# Substitutions in a nanobody against a Desulfuribacillus spore coat protein

Target, a Desulfuribacillus spore coat protein or one domain of it: MSNMSPMKQMTLSEKDLMYINDELNTELLMVKRYHEAAQQVTDQELQHAFRQACDMHQRHYQTILSHLQGMSQGQMQ

Starting nanobody (VHH): QVQLQESGGGLVQSGGSLRLSCAASRNFFDDGTMGWYRQAPGNQRELVASIVGQSVGLYVDSVKGRFTISRDIAENTVYLQMNSLNPEDTAVYYCKGNYVTSPGVTTYWGKGTQVTVSS

Predicted structure:
């Protein structure tokens, strides 16, 4: 994973950066919403589903962030 | 409610350096993202750099290798270190913050700080 040279050399457009920021904000938003939803319901099956959705979005957020950390290291002087 | 205040702009010769600061009035950074935009006369405001997570900086190609975005979480402050400045970097620089809560994402803008690079 740490040796993905094409990503270290990618040119990022302004539009690409805006989409990346929007995607990260969306994942964080979904994490917060599913966390809150799980706290609001008493049905155990729904509660479990909402916690699973919360965990899924947390993993997506961290996956994107880890990928970007590899790109940031390649972009730094 | 949240106020962003930029500082550190000014006049600098080509090849010089400046460091911009963006102070937030509240602990904003735990639940959001930050970025720097700039607007030259007659142009649209454009994204320059963003910081995501704790320390991941992303840059447009025109500033890559010259600009570094960073933050001090304890001070609620984001920085933009600008090196090897050239006249095309002349613009008003704006700090932008996105604050994420369960209802949605709220965007805040600073008032801007002028950077002028002379030849």
């Amino acid at each position: 994973m740490s040796n993905m040279s094409p990503m270290k050399q990618m040119t990022l457009s302004e539009k690409d950066l805006m989409y990346i920021n929007d995607e990260l904000n969306t994942e964080l938003l979904m994490v917060k919403r599913y966390h809150e939803a799980a706290q609001q319901v008493t049905d155990q099956e729904l509660q479990h589903a909402f916690r699973q959705a919360c965990d899924m979005h947390q993993r997506h957020y961290q996956t994107i962030l880890s990928h970007l950390q590899g790109m940031s290291q390649g972009q730094m002087q | 409610q949240v106020q962003l205040q930029e500082s550190g702009g000014g006049l600098v010769q080509s090849g010089g350096s400046l460091r911009l600061s963006c102070a937030a009035s509240r602990n904003f950074f735990d639940d959001g993202t930050m970025g720097w935009y700039r607007q030259a006369p007659g142009n649209q405001r454009e994204l320059v750099a963003s910081i995501v997570g704790q320390s991941v900086g992303l840059y447009v190609d025109s500033v890559k290798g010259r600009f570094t975005i960073s933050r001090d979480i304890a001070e609620n402050t984001v920085y933009l270190q600008m090196n090897s400045l050239n006249p095309e970097d002349t613009a008003v620089y704006y700090c932008k913050g996105n604050y994420v809560t369960s209802p949605g994402v709220t965007t805040y803008w600073g008032k801007g700080t002028q950077v002028t690079v002379s030849s």

The site is mostly helical. It offers hydrophobic target residues such as L17, I20, L24, L28, L29, L65 and L68, interspersed with the amides N21 and N25 and the charged E14, K32, R33 and E36, along with a loop around L12. Numbering is sequential along each chain and follows no antibody scheme.

All structures and binding effects described here are computed rather than measured. Each round modifies the working design, meaning the best so far, and is compared with it.

## CDR2 and the hydrophobic surface

In round 1, the binder bearing G57L+Y59L is predicted to stick to the target worse than the starting design. Both substitutions put leucine into CDR2, replacing a flexible glycine and an aromatic tyrosine. Neither binder can be placed reliably on the target, so contacts cannot explain the difference.

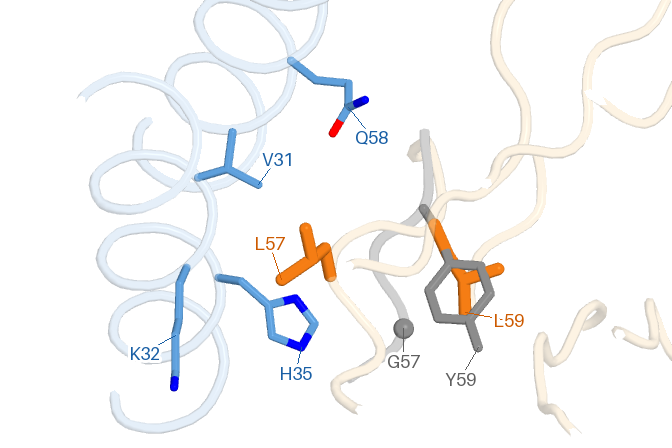
G57L+Y59L near target V31, K32, H35 and Q58, with the old binder laid onto the new pose, old side chains in gray, new ones in orange and target residues in blue. These views use one predicted model apiece and draw its polar contacts as dashes; the text counts only contacts that most of the models share.

Round 2 makes V56I, and modelled binding moves upward. The binder now takes a defined position, with I56 of CDR2 resting against target L65, L68 and Q69. Isoleucine keeps valine's branched shape and adds a carbon, which may fill this leucine-rich patch better. V56I enters the working design.

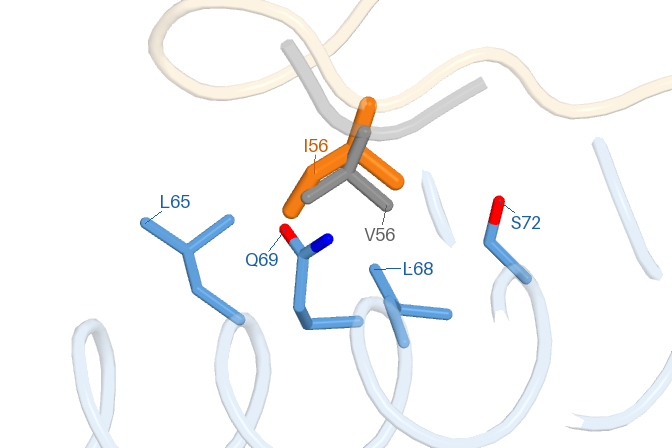
V56I beside target L65, L68, Q69 and S72.

Round 3 models G53L+V100I, which appears to impair binding severely. Beforehand, binder G53 grazes target Y61 and L65, while V100 of CDR3 lies against target N25, L28, L29 and K32. The variant has no dependable placement. Leucine may not fit where glycine sits, but the two effects are not separated.

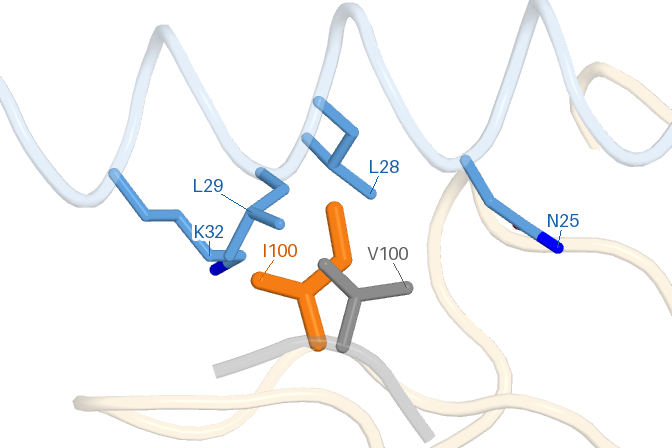
V100I laid onto the earlier pose, with target N25, L28, L29 and K32.

In round 4, the binder bearing L58F+V100I underperforms the working design in the prediction. Binder L58 ordinarily nestles against target L17 and L68, but the variant's position is uncertain. A rigid ring may suit that spot less well than leucine does, although V100I could also contribute.

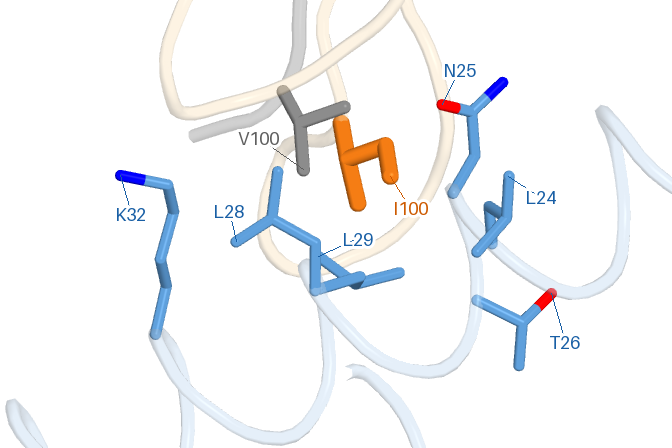
V100I on the earlier pose, among target L24, N25, L28, L29 and K32.

## The polar residues and their neighbors

In round 5, the binder bearing D31G+I56V is expected to stick about as well as the working design. Binder D31, in CDR1, gives up its packing and salt bridge with target K32, and glycine only brushes target N25, L28 and Y61. Binder V56 keeps target L68 and Q69 but loses L65. Binder T33 gains packing against target N21 and hydrogen bonds to N25, which may offset these losses. The pair is not retained.

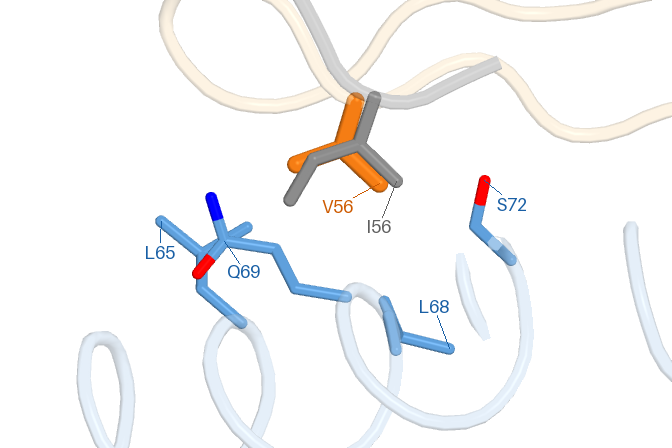
I56V with target L65, L68, Q69 and S72.

After I56V+N98Q in round 6, modelled binding moves neither up nor down. Valine again falls short of target L65. In CDR3, light contact between binder N98 and target N25 becomes a hydrogen bond from the longer glutamine, possibly balancing the lost packing. The working design keeps I56 and N98.

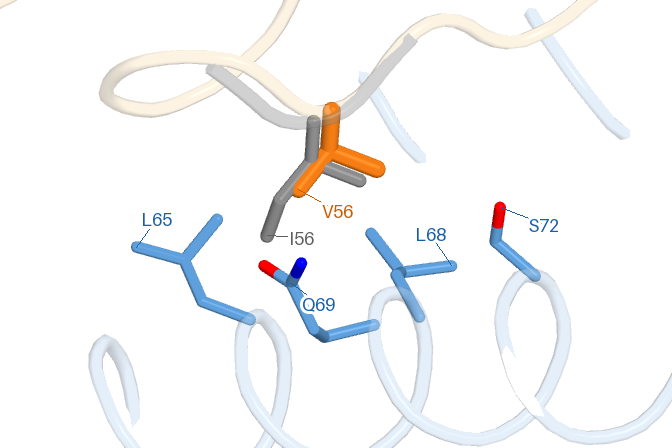
I56V facing target L65, L68, Q69 and S72.

Round 7 models T33L+S102H, which appears to impair binding. In the working design, T33 lightly contacts target N21 and N25, while S102 of CDR3 fits against target K32, R33 and E36, with a backbone hydrogen bond to R33 and a hydrogen bond to E36. The variant cannot be placed with confidence. Both substitutions trade a small hydroxyl side chain for a larger one, and either could crowd its polar partners.

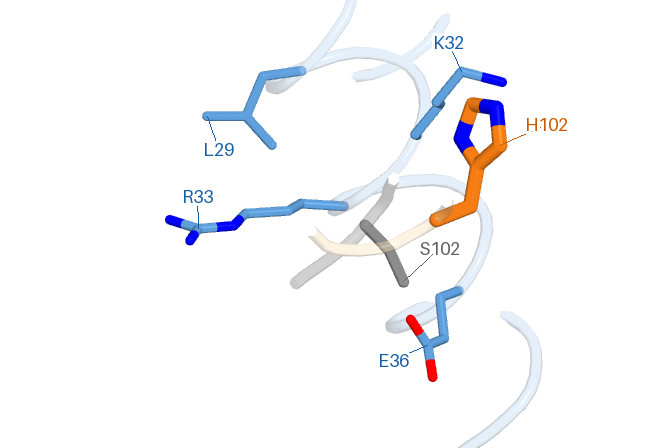
S102H laid onto the earlier pose, with target L29, K32, R33 and E36.

In round 8, the binder bearing T33A+Y59F is predicted to underperform the working design. Each substitution removes a hydroxyl, and no clear binding mode remains. Binder Y59 only skims target L12 and L17, and binder T33 is also loosely engaged, so the old contacts explain little.

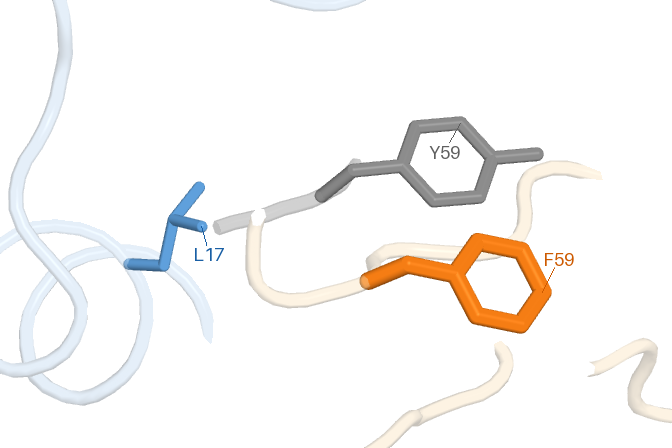
Y59F beside target L17.

In round 9, the binder bearing I56V+Y59W is predicted to stick far worse than the working design. Its placement is unresolved. Because I56V is tolerated with other partners in rounds 5 and 6, suspicion falls on the bulky tryptophan near target L12 and L17, though it is not tested alone.

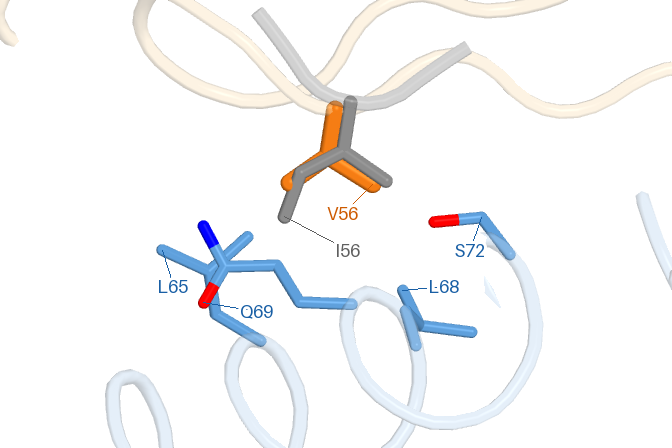
I56V near target L65, L68, Q69 and S72.

## The loop flanks and the central contacts

Round 10 makes F28I+T107S, and modelled binding moves sharply upward. Neither binder position, 28 in CDR1 or 107 in CDR3, holds a steady target contact before or after. Elsewhere, binder T33 gains packing against target N21 and a hydrogen bond to N25, and binder L58 reaches target I20, while binder L47 loses its packing against target E14. The smaller side chains may act indirectly by letting the loops settle differently. Both are carried forward, with their separate contributions unknown.

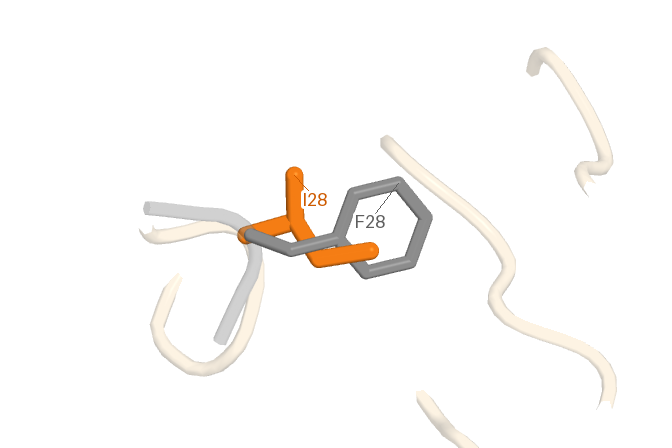
F28I, with no target residue close enough to be drawn.

Round 11 models I56F+S102Q, which appears to impair binding greatly. It replaces both the isoleucine against target L65, L68 and Q69 and the serine hydrogen-bonded to target R33 and E36, leaving no trustworthy arrangement. Either patch may lack room for a larger side chain.

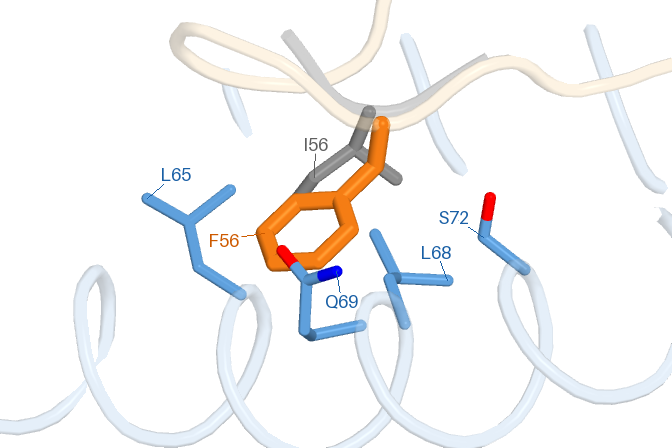
I56F laid onto the earlier pose, with target L65, L68, Q69 and S72.

In round 12, the binder bearing V100W underperforms the working design by a wide predicted margin. Valine sits among target N25, L28, L29 and K32, whereas the tryptophan variant finds no reliable position. This loss belongs to a single substitution, and the likely reason is that the indole ring is too large for the space.

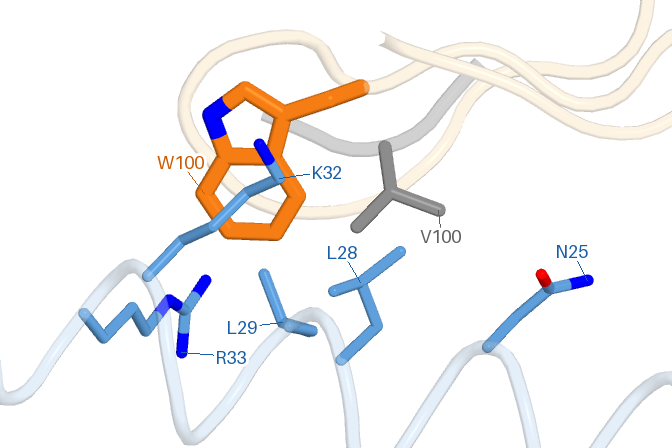
V100W on the earlier pose, with target N25, L28, L29, K32 and R33.

In round 13, the binder bearing D31E+L58F is expected to stick much worse than the working design. Binder D31 pairs with target K32, and binder L58 now lies among target L12, L17, I20 and L68, but the variant's contacts cannot be assigned. Glutamate keeps the charge at a longer reach, and phenylalanine keeps the hydrophobicity in another shape, which suggests a problem of fit at one or both positions.

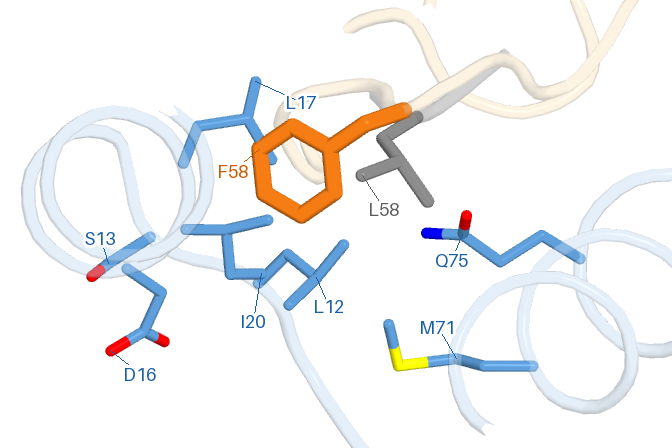
L58F laid onto the earlier pose, near target L12, L17, I20, M71 and Q75.

After D31E+N98L in round 14, modelled binding moves steeply downward. The variant has no settled orientation. Leucine cannot hydrogen-bond through its side chain to target N21 and N25, which binder N98 lightly touches. D31E is shared with the previous loss, however, and may disturb the pairing with target K32.

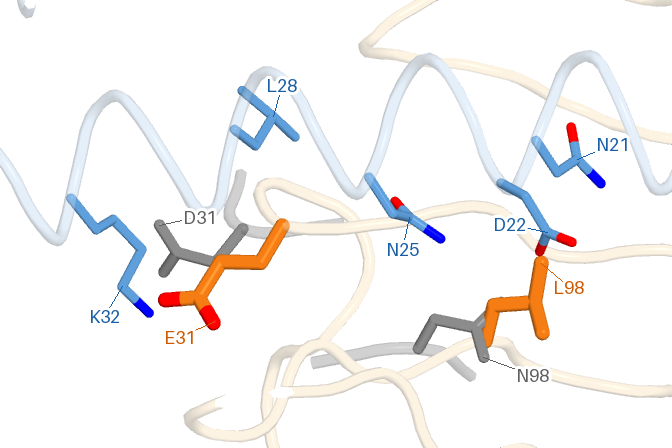
D31E+N98L with target N21, D22, N25, L28 and K32.

Round 15 models S50Y+G57F, which appears to weaken binding drastically. In CDR2 of the working design, S50 hydrogen-bonds to target N21 and G57 makes a backbone hydrogen bond to target S72. With aromatic rings at both positions the complex is poorly defined, plausibly because they block this close approach.

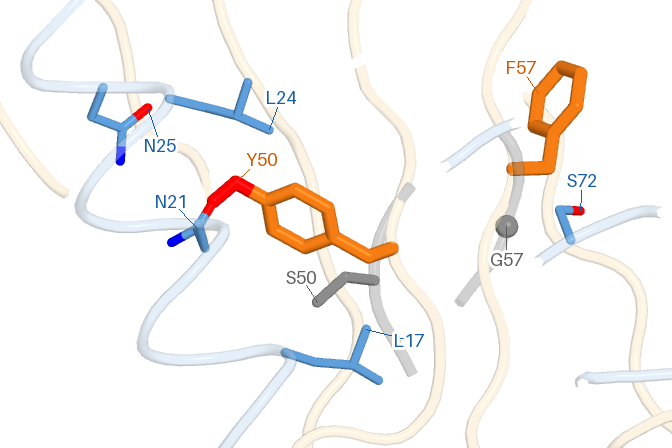
S50Y+G57F with target L17, N21, L24, N25 and S72.

In round 16, the binder bearing Y59N+V100W is computed to fall far below the working design. The binder shifts on the target. Its N59 trades tyrosine's glancing contacts with target L12, L17 and Q75 for hydrogen bonds to target Q9 and the backbone of M10 and L12. Binder W100 retains only target L28, binder D31 stops packing against target K32, and binder T33 loses target N21. The new bonds apparently do not make up for the disrupted helical interface, and the round 10 design stays in place.

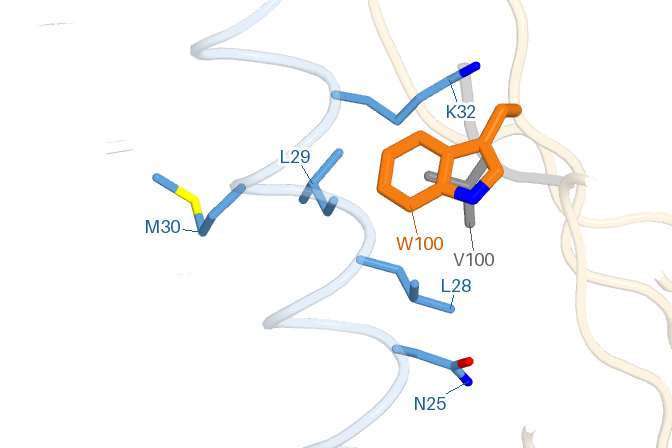
V100W with the old binder laid onto the new pose, near target N25, L28, L29, M30 and K32.

## CDR1 and CDR3 around target K32 and R33

In round 17, the binder bearing D31A+G104V is predicted to stick about as well as the working design. Alanine loses the salt bridge to target K32, and binder V104 brushes target L29, where glycine brushes both L29 and R33. Binder S102 and P103 lose backbone hydrogen bonds to target R33. In possible compensation, binder V100 exchanges packing for a backbone hydrogen bond with target K32, and binder V105 and L47 meet target N25 and E14, respectively. Neither substitution is kept.

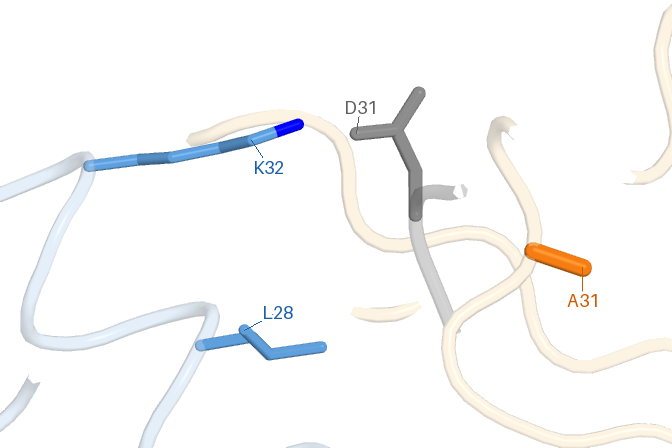
D31A beside target L28 and K32.

Round 18 makes D30N+P103R, and modelled binding moves upward. Binder N30 grazes target K32, where aspartate has no steady contact, while binder R103 only skims target R33 and loses the backbone hydrogen bond made by proline. Binder D31 moves its packing from target K32 to L28, and binder V100 trades packing against target K32 for a backbone hydrogen bond. Charge attraction is an unlikely cause, since the binder becomes more positive beside a positive patch. A loop adjustment is possible, but the contacts give no clear explanation. Both substitutions are carried forward.

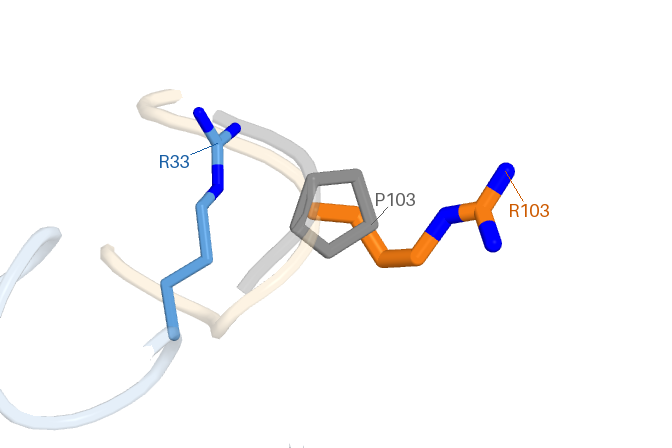
P103R beside target R33.

Round 19 models D31G+V100I, which appears to leave binding essentially unaffected. Glycine gives up the salt bridge to target K32 and only brushes target L28 and Y61. Binder I100 lies against target N25, L28, L29 and K32, without valine's backbone hydrogen bond. Binder framework residues D61 and K64 gain hydrogen bonds to the backbone of target L12 and M10, respectively, perhaps compensating. Isoleucine can thus fit at position 100, which cautions against blaming it alone for rounds 3 and 4. The working design is unchanged.

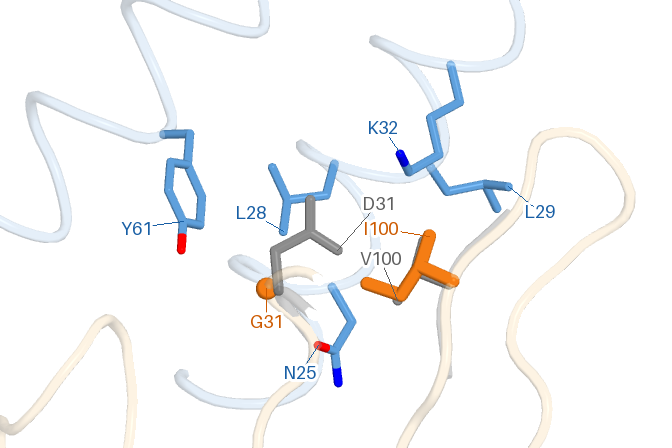
D31G+V100I with target N25, L28, L29, K32 and Y61.

## The whole interface

The best design comes from round 18 and carries F28I+D30N+V56I+P103R+T107S. It is predicted to bind far better than the starting nanobody, with moderate confidence in the modelled interface.

Final sequence: QVQLQESGGGLVQSGGSLRLSCAASRNIFNDGTMGWYRQAPGNQRELVASIVGQSIGLYVDSVKGRFTISRDIAENTVYLQMNSLNPEDTAVYYCKGNYVTSRGVTSYWGKGTQVTVSS

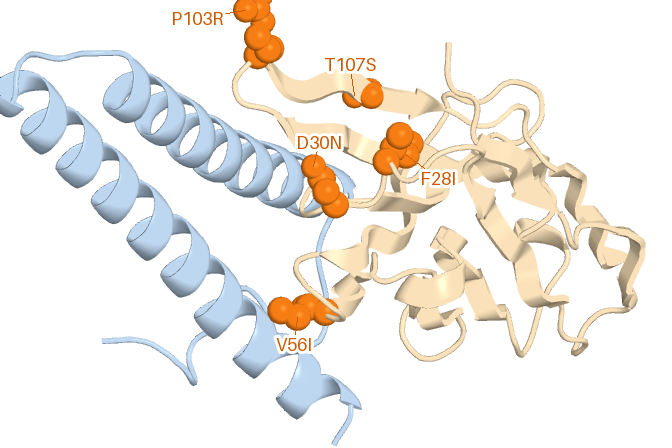
The final complex, with the target in pale blue, the binder in pale orange and side chains that differ from the start as orange spheres.

The predictions favor medium-sized aliphatic side chains against this target's leucines. Binder I56 covers target L68 and Q69, binder L58 lies among target L12, L17, I20 and L68, binder V52 meets target L24, and binder V100 rests on target N25, L28 and L29. The binder's framework extends the interface, with L47 against target L17 and M18, and D61 bonded backbone to backbone with target L12.

At the polar patches, the predictions favor small hydroxyl residues: binder T33 for target N21 and N25, binder S50 for target N21, and binder S102 for target R33 and E36. Binder D31 forms a salt bridge with target K32, yet paired variants with glycine or alanine there hold level, while those with glutamate fall far behind. Positions with little direct contact also matter, as the predicted gains from F28I+T107S and D30N+P103R show.

The main thing the predictions disfavor is added bulk at the contact positions. The evidence is clearest for tryptophan at binder position 100, and paired substitutions suggest also avoiding aromatic rings at binder positions 50, 56, 57 and 58 and larger side chains at 33, 53 and 102. Every variant that replaces binder Y59 is predicted to bind worse, so tyrosine remains the favored choice there.